Target, putative glycosyltransferase EpsH (possibly a single domain): MISVVVPTYNEEQNIERCLASLADQTVPRDTYEIIVVDGDSKDRTRELAEPLADKVFIQTSKRVGGARNDGAMAARGDIVATTDADCILPRDWVERIERNFAERDIVQLYGTVYPIEDSFRNRLSLLGANTFSRLGYHTRTIYFTLGCNTAFDREAFVRAGMYRCIDAGDDLEIAQRMRKLGKVYLDPGLKVGFSMRRYQQFGTLKSLWEWFYIVLRGGEAGGATYTQREYK

Starting nanobody, numbered sequentially along the chain: EVQLVESGGGLVQAGGSLRLSCAASGFTLSARIMTWYRQAPGKEREWVAAINYKGKAGYADSVKGRFTISRDNSKNTVYLQMNSLKPEDTAVYYCNVFARVSYVGMDEYWGQGTQVTVSS

This is the structural model for those sequences.
């Protein structure tokens, strides 16, 4: 059984689309659960999510990593998958997660990102991000396990200590600890529709530089992209 | 082509009942979330009710206990049963669905709306 955790904060414009994509999956809906973990939204996010998810509650742990942890602790599934409230999940997303964990001896799975706001610039930017992710994986040096598109063996995730709930770098830091417990696997076919709206404000090269900078410092943040995401 | 057609609106006295229908074409309702919205003159469009594929329903506080959303997958249709109608329920009622437009893309589709008028 797969439990899907969706952290959200003031996403009334996006949450319905995200949950609609999660409801429209190639596997039977009763074989997975949708858990929405809300950061105490001020808008209609929880009201809109309530009929569309199996569980909806306000997070008690800090930051988006805390919301993912709270969701994992509320999960009934042996596999915890995480995404974001502004993402679109392909029809085969749950099926691919299920297949990878059934066919492989892995503790963490992650995939690739594709732009919702489809333009040549956005396609090129995410091709770059996916290329860096594939290079890091194949060289066994860096695992870009973005929280919008990753899944865990739940027991191993809890044993590893879960997300640290820090300002930035949670995604990269968790993979370092998970590698000590088992295999972390990149499936390039596990795709997510990724919102580029925040990057349109800050430019693609700046965003890639911030990720690269965080990686070089071992996951430590210096006012990075994650903190800016929390403000809106 | 995805299309939604609302019907069943009309003029009714306060305390009366109406049943709205939303007929869908160009896609199958069975795996979809369907939503009703309404818009009164000079006001913003407001969420009313939603139903998932299992029949789990959610309602706005203003209509809870009076309105019931339901679905009939064999007719590809969603219904909104509106009881104990109040003048405040006067609005154009719209149904709404998200449907896939690409592997990682979804769009929102709206019906043309049906007018509900509740006289006091």
């Amino acid at each position: 059984m797969i439990s899907v955790v969706v952290p959200t904060y003031n996403e009334e414009q996006n949450i319905e689309r995200c949950l609609a994509s999660l409801a429209d999956q190639t596997v039977p809906r009763d074989t997975y659960e949708i858990i929405v973990v809300d950061g105490d939204s001020k808008d209609r996010t929880r009201e809109l999510a309530e009929p569309l998810a199996d569980k909806v509650f306000i997070q008690t742990s800090k930051r988006v990593g805390g919301a993912r942890n709270d969701g994992a602790m509320a999960a009934r599934g042996d596999i915890v998958a995480t995404t974001d409230a502004d993402c679109i999940l392909p029809r085969d997303w749950v099926e691919r997660i299920e297949r990878n964990f059934a066919e492989r001896d892995i503790v963490q799975l992650y995939g690739t990102v594709y732009p919702i706001e489809d333009s040549f610039r956005n396609r090129l930017s995410l091709l770059g991000a996916n290329t860096f992710s594939r290079l890091g994986y194949h060289t066994r040096t860096i695992y870009f396990t973005l929280g919008c598109n990753t899944a865990f063996d739940r027991e191993a995730f809890v044993r590893a200590g879960m997300y640290r709930c820090i300002d930035a770098g949670d995604d990269l830091e968790i993979a370092q600890r998970m590698r000590k417990l088992g295999k972390v696997y990149l499936d390039p076919g596990l795709k997510v529709g990724f919102s580029m709206r925040r990057y349109q404000q800050f430019g693609t090269l700046k965003s890639l530089w911030e990720w690269f900078y965080i990686v070089l410092r071992g996951g430590e943040a210096g006012g990075a992209t994650y903190t800016q995401r929390e403000y809106k | 082509e995805v299309q939604l057609v609302e019907s069943g609106g009309g003029l009714v006295q306060a305390g009366g009942s109406l049943r709205l229908s939303c007929a869908a074409s160009g896609f199958t309702l069975s795996a979809r979330i369907m939503t009703w919205y309404r818009q009164a003159p000079g006001k913003e469009r407001e969420w009313v009710a939603a139903i998932n594929y299992k029949g789990k329903a959610g309602y706005a506080d203003s209509v809870k206990g009076r309105f019931t959303i339901s679905r009939d997958n064999s007719k590809n249709t969603v219904y909104l049963q509106m009881n104990s109608l109040k003048p405040e329920d006067t609005a154009v009622y719209y149904c709404n669905v998200f449907a896939r437009v690409s592997y990682v893309g979804m769009d929102e589709y709206w019906g043309q709306g049906t007018q509900v008028t509740v006289s006091s």

All structures and outcomes here are computational predictions, untested by experiment.

## Round 1

The replacements are p.Arg32Asn + p.Tyr103Phe + p.Met106Leu. Arg32 in CDR1 forms a salt bridge with target Asp24. In CDR3, Tyr103 hydrogen-bonds to target Asp92, and Met106 lies against target Arg17, Ala20, Ser21 and Ile88.

The modelled interface deteriorates, so the starting design remains the current lead. Asn32 makes no stable contact, Phe103 trades the Asp92 bond for a backbone bond to target Arg91, and Leu106 loses Ile88. Removing the charge pair may contribute.

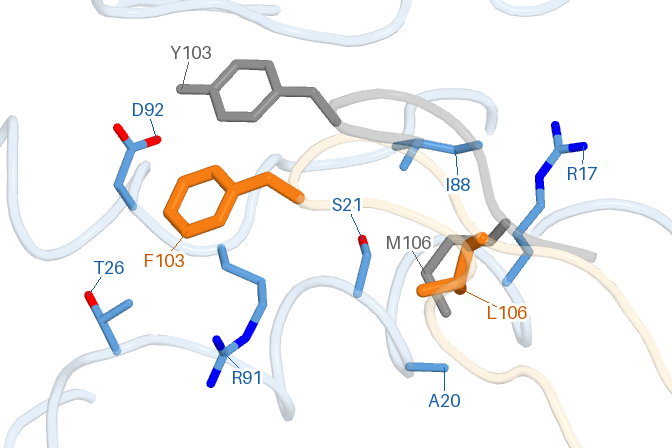
Binder p.Tyr103Phe + p.Met106Leu near target Ile88, Arg91 and Asp92, with old side chains gray, new ones orange and target residues blue. Here and below, any dashes link polar atoms that lie close in one sampled model; some don't hold up in repeat predictions, and the text doesn't count them.

## Round 2

In p.Lys54Leu + p.Phe98Gln, the old CDR2 lysine grazes target Asp30, while the CDR3 phenylalanine covers target Glu16, Arg17 and Ala20.

The variant is far inferior by the score and has no reliable placement. Glutamine may cover this helical surface less well than a ring.

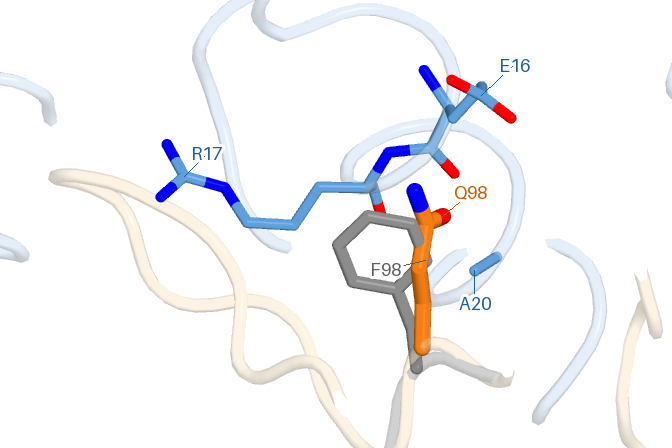
Binder p.Phe98Gln overlaid on the lead's pose, beside target Glu16, Arg17 and Ala20.

## Round 3

Next comes p.Tyr53Phe + p.Arg100Lys. Tyr53 in CDR2 rests on target Arg29. Arg100 in CDR3 pairs with target Asp24 and hydrogen-bonds to the target backbone at Ser21, Asp24 and Leu89.

The modelled interface deteriorates sharply. Phe53 keeps its contact, and Lys100 keeps the backbone bonds but loses the salt bridge. Lysine's narrow tip may fill the site less well than arginine's flat guanidinium group.

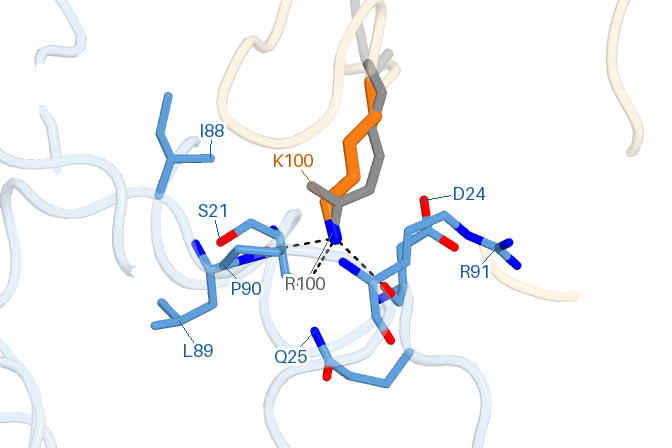
Binder p.Arg100Lys among target Ser21, Asp24, Leu89 and Arg91.

## Round 4

This round tests p.Ala31His + p.Ile33Phe + p.Phe98Asp. In CDR1, Ala31 brushes target Ala23, and Ile33 contacts target Ala23 and Leu52. Phe98 covers the target helix around Arg17.

By the score, the variant is far inferior, and its position is uncertain. Larger CDR1 residues could crowd the interface, while Asp98 would put negative charge near target Glu16.

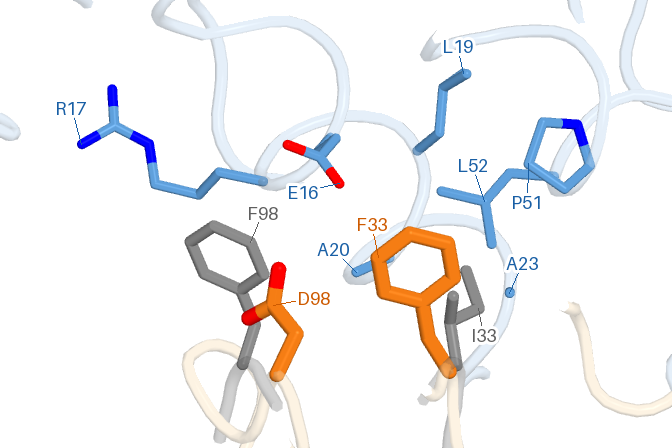
Binder p.Ile33Phe + p.Phe98Asp near target Glu16, Ala20, Ala23 and Leu52.

## Round 5

The replacements are p.Thr35Tyr + p.Phe98Glu + p.Val104Gln. Thr35 in CDR1 lightly contacts target Glu16, which Phe98 also touches. Val104 in CDR3 meets target Tyr114 and Gly193.

A severe deterioration follows, with no dependable model of the complex. Losing the ring at binder position 98 is again a plausible cause, though never tested alone.

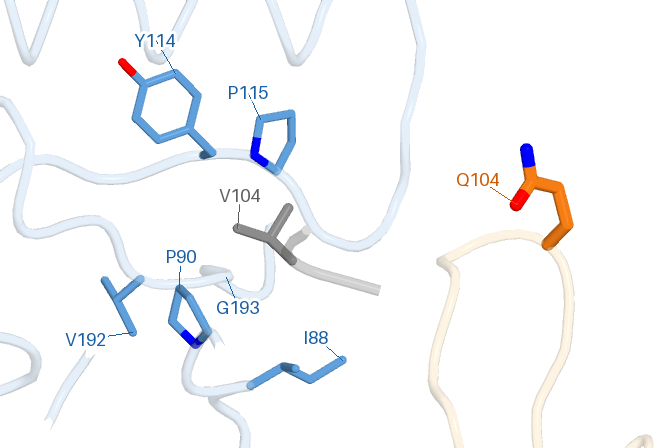
Binder p.Val104Gln overlaid on the lead's pose, near target Tyr114 and Gly193.

## Round 6

In p.Ala31Thr + p.Arg100Tyr + p.Val104Tyr, Ala31 starts at the edge of target Ala23, Arg100 bridges to target Asp24 near the like-charged Arg91, and Val104 touches target Tyr114.

The modelled interface improves, making this the current lead. Tyr100 lies against target Ser21, Asp24, Pro90 and Arg91, and hydrogen-bonds to Gln25 and the Ser21 and Leu89 backbones. Tyr104 bonds to target Lys191 and makes a backbone bond with Tyr114, while Thr31 contacts remain light. The salt bridge from position 100 is dispensable here, perhaps because a neutral ring fills the site without repelling Arg91.

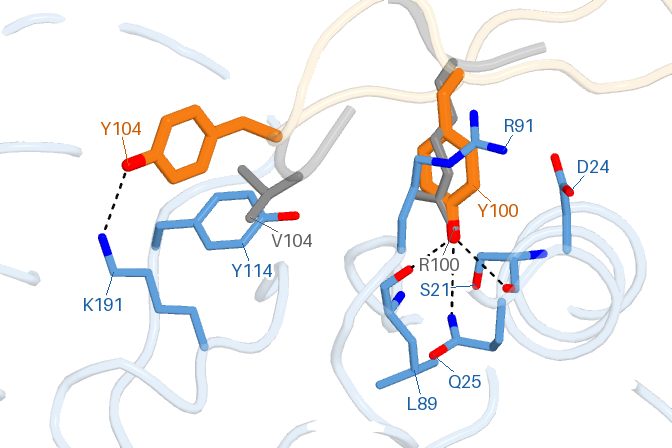
Binder p.Arg100Tyr + p.Val104Tyr with target Asp24, Gln25, Arg91, Tyr114 and Lys191.

## Round 7

The next set is p.Arg32Lys + p.Asn52Met + p.Tyr100Gln. Arg32 pairs with target Asp24, Asn52 in CDR2 bonds to the backbone of target Pro51, and Tyr100 sits between target Asp24 and Arg91.

The result is much inferior by the score. Lys32 preserves the salt bridge, and Met52 exchanges its hydrogen bond for packing on target Pro51 and Leu52. Gln100 retains only Arg91, making the emptied site a likely cause.

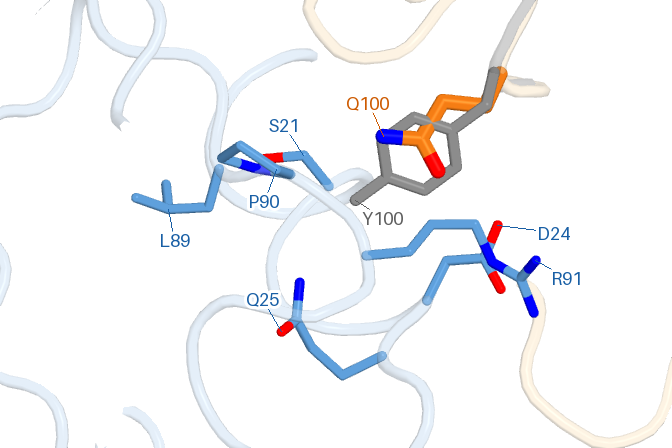
Binder p.Tyr100Gln near target Ser21, Asp24, Gln25 and Arg91.

## Round 8

All of p.Phe98Tyr + p.Tyr100Pro + p.Tyr103Phe falls in CDR3. Phe98 covers target Glu16, Arg17 and Ala20, Tyr100 spans target Ser21 to Arg91, and Tyr103 bonds to target Asp92.

The modelled interface deteriorates greatly. Tyr98 keeps the same partners and Phe103 loses the hydrogen bond. Pro100 only grazes target Asp24, probably being too short to fill the site.

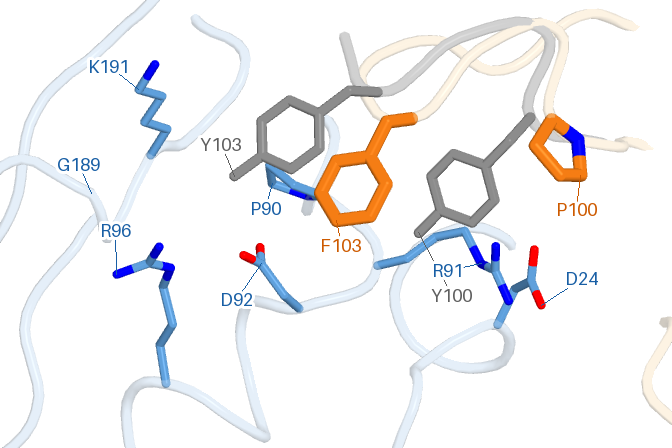
Binder p.Tyr103Phe + p.Tyr100Pro near target Asp24, Pro90, Arg91 and Asp92.

## Round 9

The pair p.Phe98Tyr + p.Met106Leu alters neighbors that both touch target Arg17 and Ala20.

This variant is inferior by the score. Tyr98 preserves its contacts, while Leu106 loses Ala20. That small difference does not clearly explain the decline.

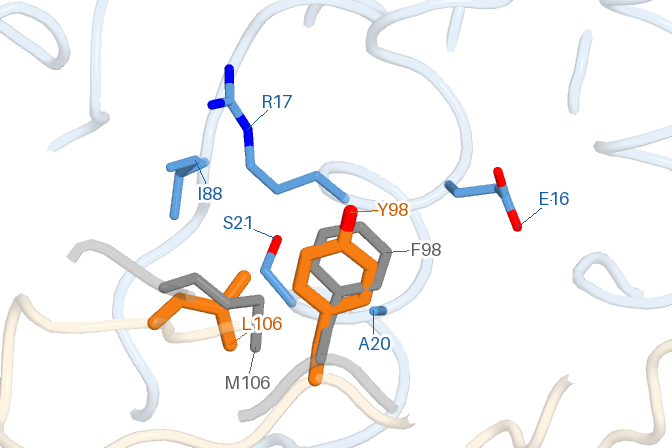
Binder p.Met106Leu + p.Phe98Tyr beside target Arg17, Ala20, Ser21 and Ile88.

## Round 10

In p.Ile33Pro + p.Phe98Tyr, the isoleucine contacts target Ala23 and Leu52, and the phenylalanine covers the adjoining helix surface.

The modelled interface improves, and both replacements enter the current lead. Each keeps its partners. Nearby, binder Thr31 gains a bond to the target Ala23 backbone and contact with Arg29, although binder Tyr104 loses its hydrogen bonds. Proline may hold CDR1 in a favorable shape, but its effect is not isolated.

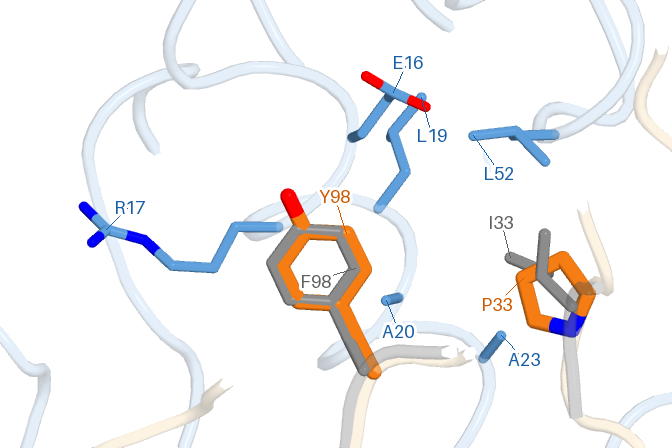
Binder p.Phe98Tyr + p.Ile33Pro with target Glu16, Arg17, Ala20, Ala23 and Leu52.

## Round 11

CDR2 receives p.Asn52Glu + p.Tyr53Gly + p.Tyr59Thr. Asn52 and Tyr59 only brush target Pro51 and Glu47, respectively, while Tyr53 rests on target Arg29.

The score is essentially unchanged, and the lead stands. Glu52 reaches target Leu52, Gly53 loses contact and Thr59 stays peripheral. The ring against Arg29 appears to contribute little.

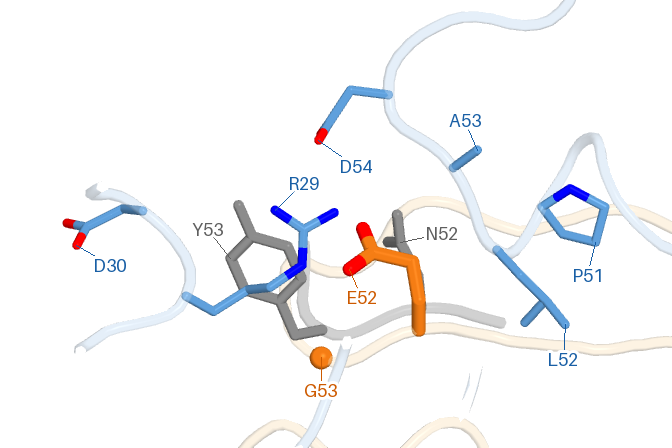
Binder p.Asn52Glu + p.Tyr53Gly near target Arg29, Pro51 and Leu52.

## Round 12

The replacements are p.Arg32Lys + p.Tyr103Thr + p.Met106Leu. Arg32 pairs with target Asp24, Tyr103 touches target Pro90 and Lys191 and bonds to Asp92, and Met106 spans target Arg17, Ala20, Ser21 and Ile88.

Superior by the score, this becomes the current lead. Lys32 keeps the salt bridge, Thr103 forms a backbone-to-backbone bond with target Arg91, and Leu106 retains Ser21 and Ile88. Binder Tyr104 gains target Pro90 and recovers its backbone bond with Tyr114. A smaller residue at 103 may let CDR3 settle better, since Phe103 made the same Arg91 bond in round 1 without an overall gain.

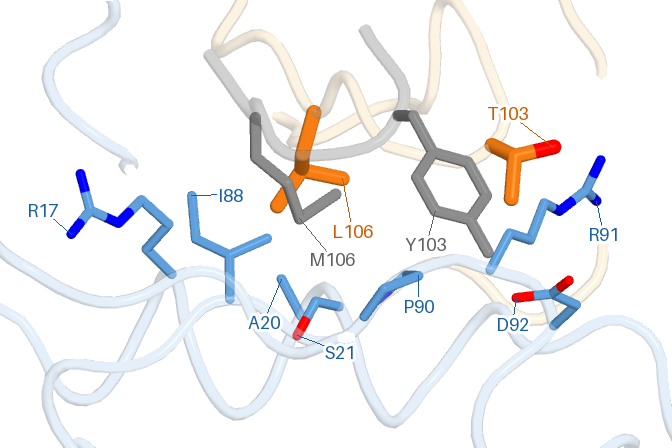
Binder p.Tyr103Thr + p.Met106Leu near target Ser21, Ile88, Arg91 and Asp92.

## Round 13

In p.Thr28Ser + p.Tyr53Asn + p.Tyr100Phe, Thr28 in CDR1 has no stable partner, Tyr53 touches target Arg29, and Tyr100 bonds to target Ser21, Gln25 and Leu89.

The modelled interface holds about level, and the lead is retained. Ser28 stays out of contact and Asn53 touches only lightly. Phe100 keeps the packing without the hydrogen bonds, suggesting that the ring matters more than the hydroxyl.

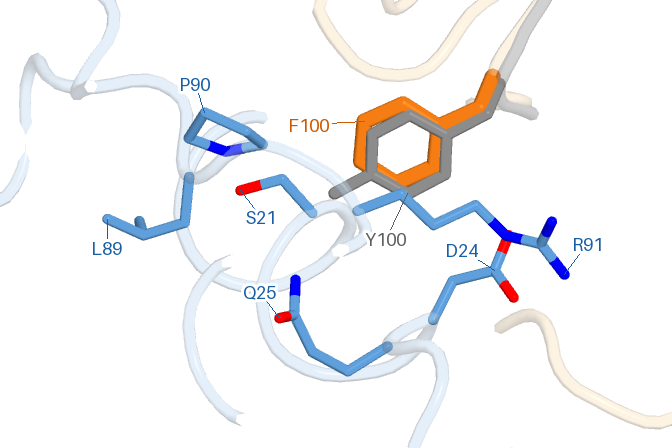
Binder p.Tyr100Phe among target Ser21, Asp24, Gln25, Pro90 and Arg91.

## Round 14

The pair p.Ala50Asp + p.Tyr98Asp replaces a CDR2 alanine against target Pro51 and the ring over target Glu16, Arg17 and Ala20.

The modelled interface deteriorates drastically, leaving no credible placement. Both replacements put charge at packed positions, which probably carries a desolvation cost.

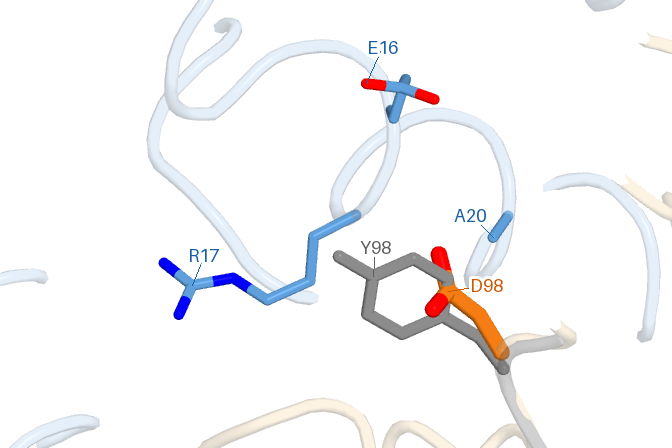
Binder p.Tyr98Asp overlaid on the lead's pose, beside target Glu16, Arg17 and Ala20.

## Final design and target preferences

The best design comes from round 12 and carries the replacements of rounds 6, 10 and 12. Its interface is confidently predicted and far superior to the start by the score.

Final sequence: EVQLVESGGGLVQAGGSLRLSCAASGFTLSTKPMTWYRQAPGKEREWVAAINYKGKAGYADSVKGRFTISRDNSKNTVYLQMNSLKPEDTAVYYCNVYAYVSTYGLDEYWGQGTQVTVSS

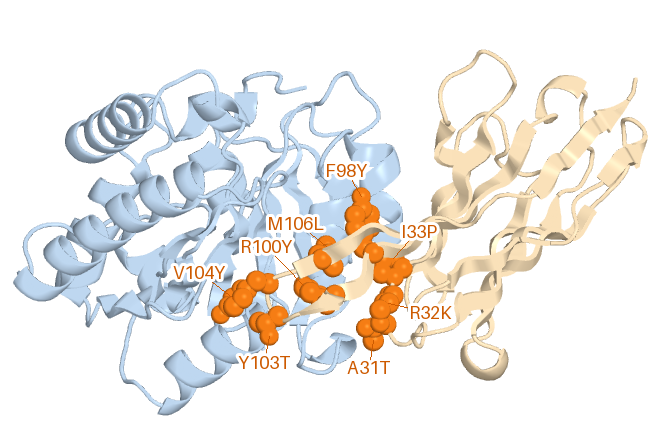
The final complex, with the target pale blue, the binder pale orange and side chains differing from the start as orange spheres.

The predictions favor aromatic rings at two binder positions: 98, over target Glu16, Arg17 and Ala20, and 100, between target Ser21, Asp24, Pro90 and Arg91. Tyrosine or phenylalanine suits either. They also favor arginine or lysine at binder 32 facing target Asp24, with Thr31 and Pro33 around target Ala23. In CDR3, binder Thr103 and Tyr104 make backbone bonds with target Arg91 and Tyr114, while Leu106 has mixed results. Binder position 53 is tolerant.

Unchanged binder residues complete the interface: Tyr37 bonds to target Glu16, Trp47 lies on target Glu47 and Leu48, and Lys56 pairs with target Glu50.

The predictions disfavor acids or glutamine at binder 98, and lysine, glutamine or proline at 100. Added bulk at 33 or 35, an acid at 50 and loss of charge at 32 are also suspect. Because every round combines replacements, these individual preferences remain inferences.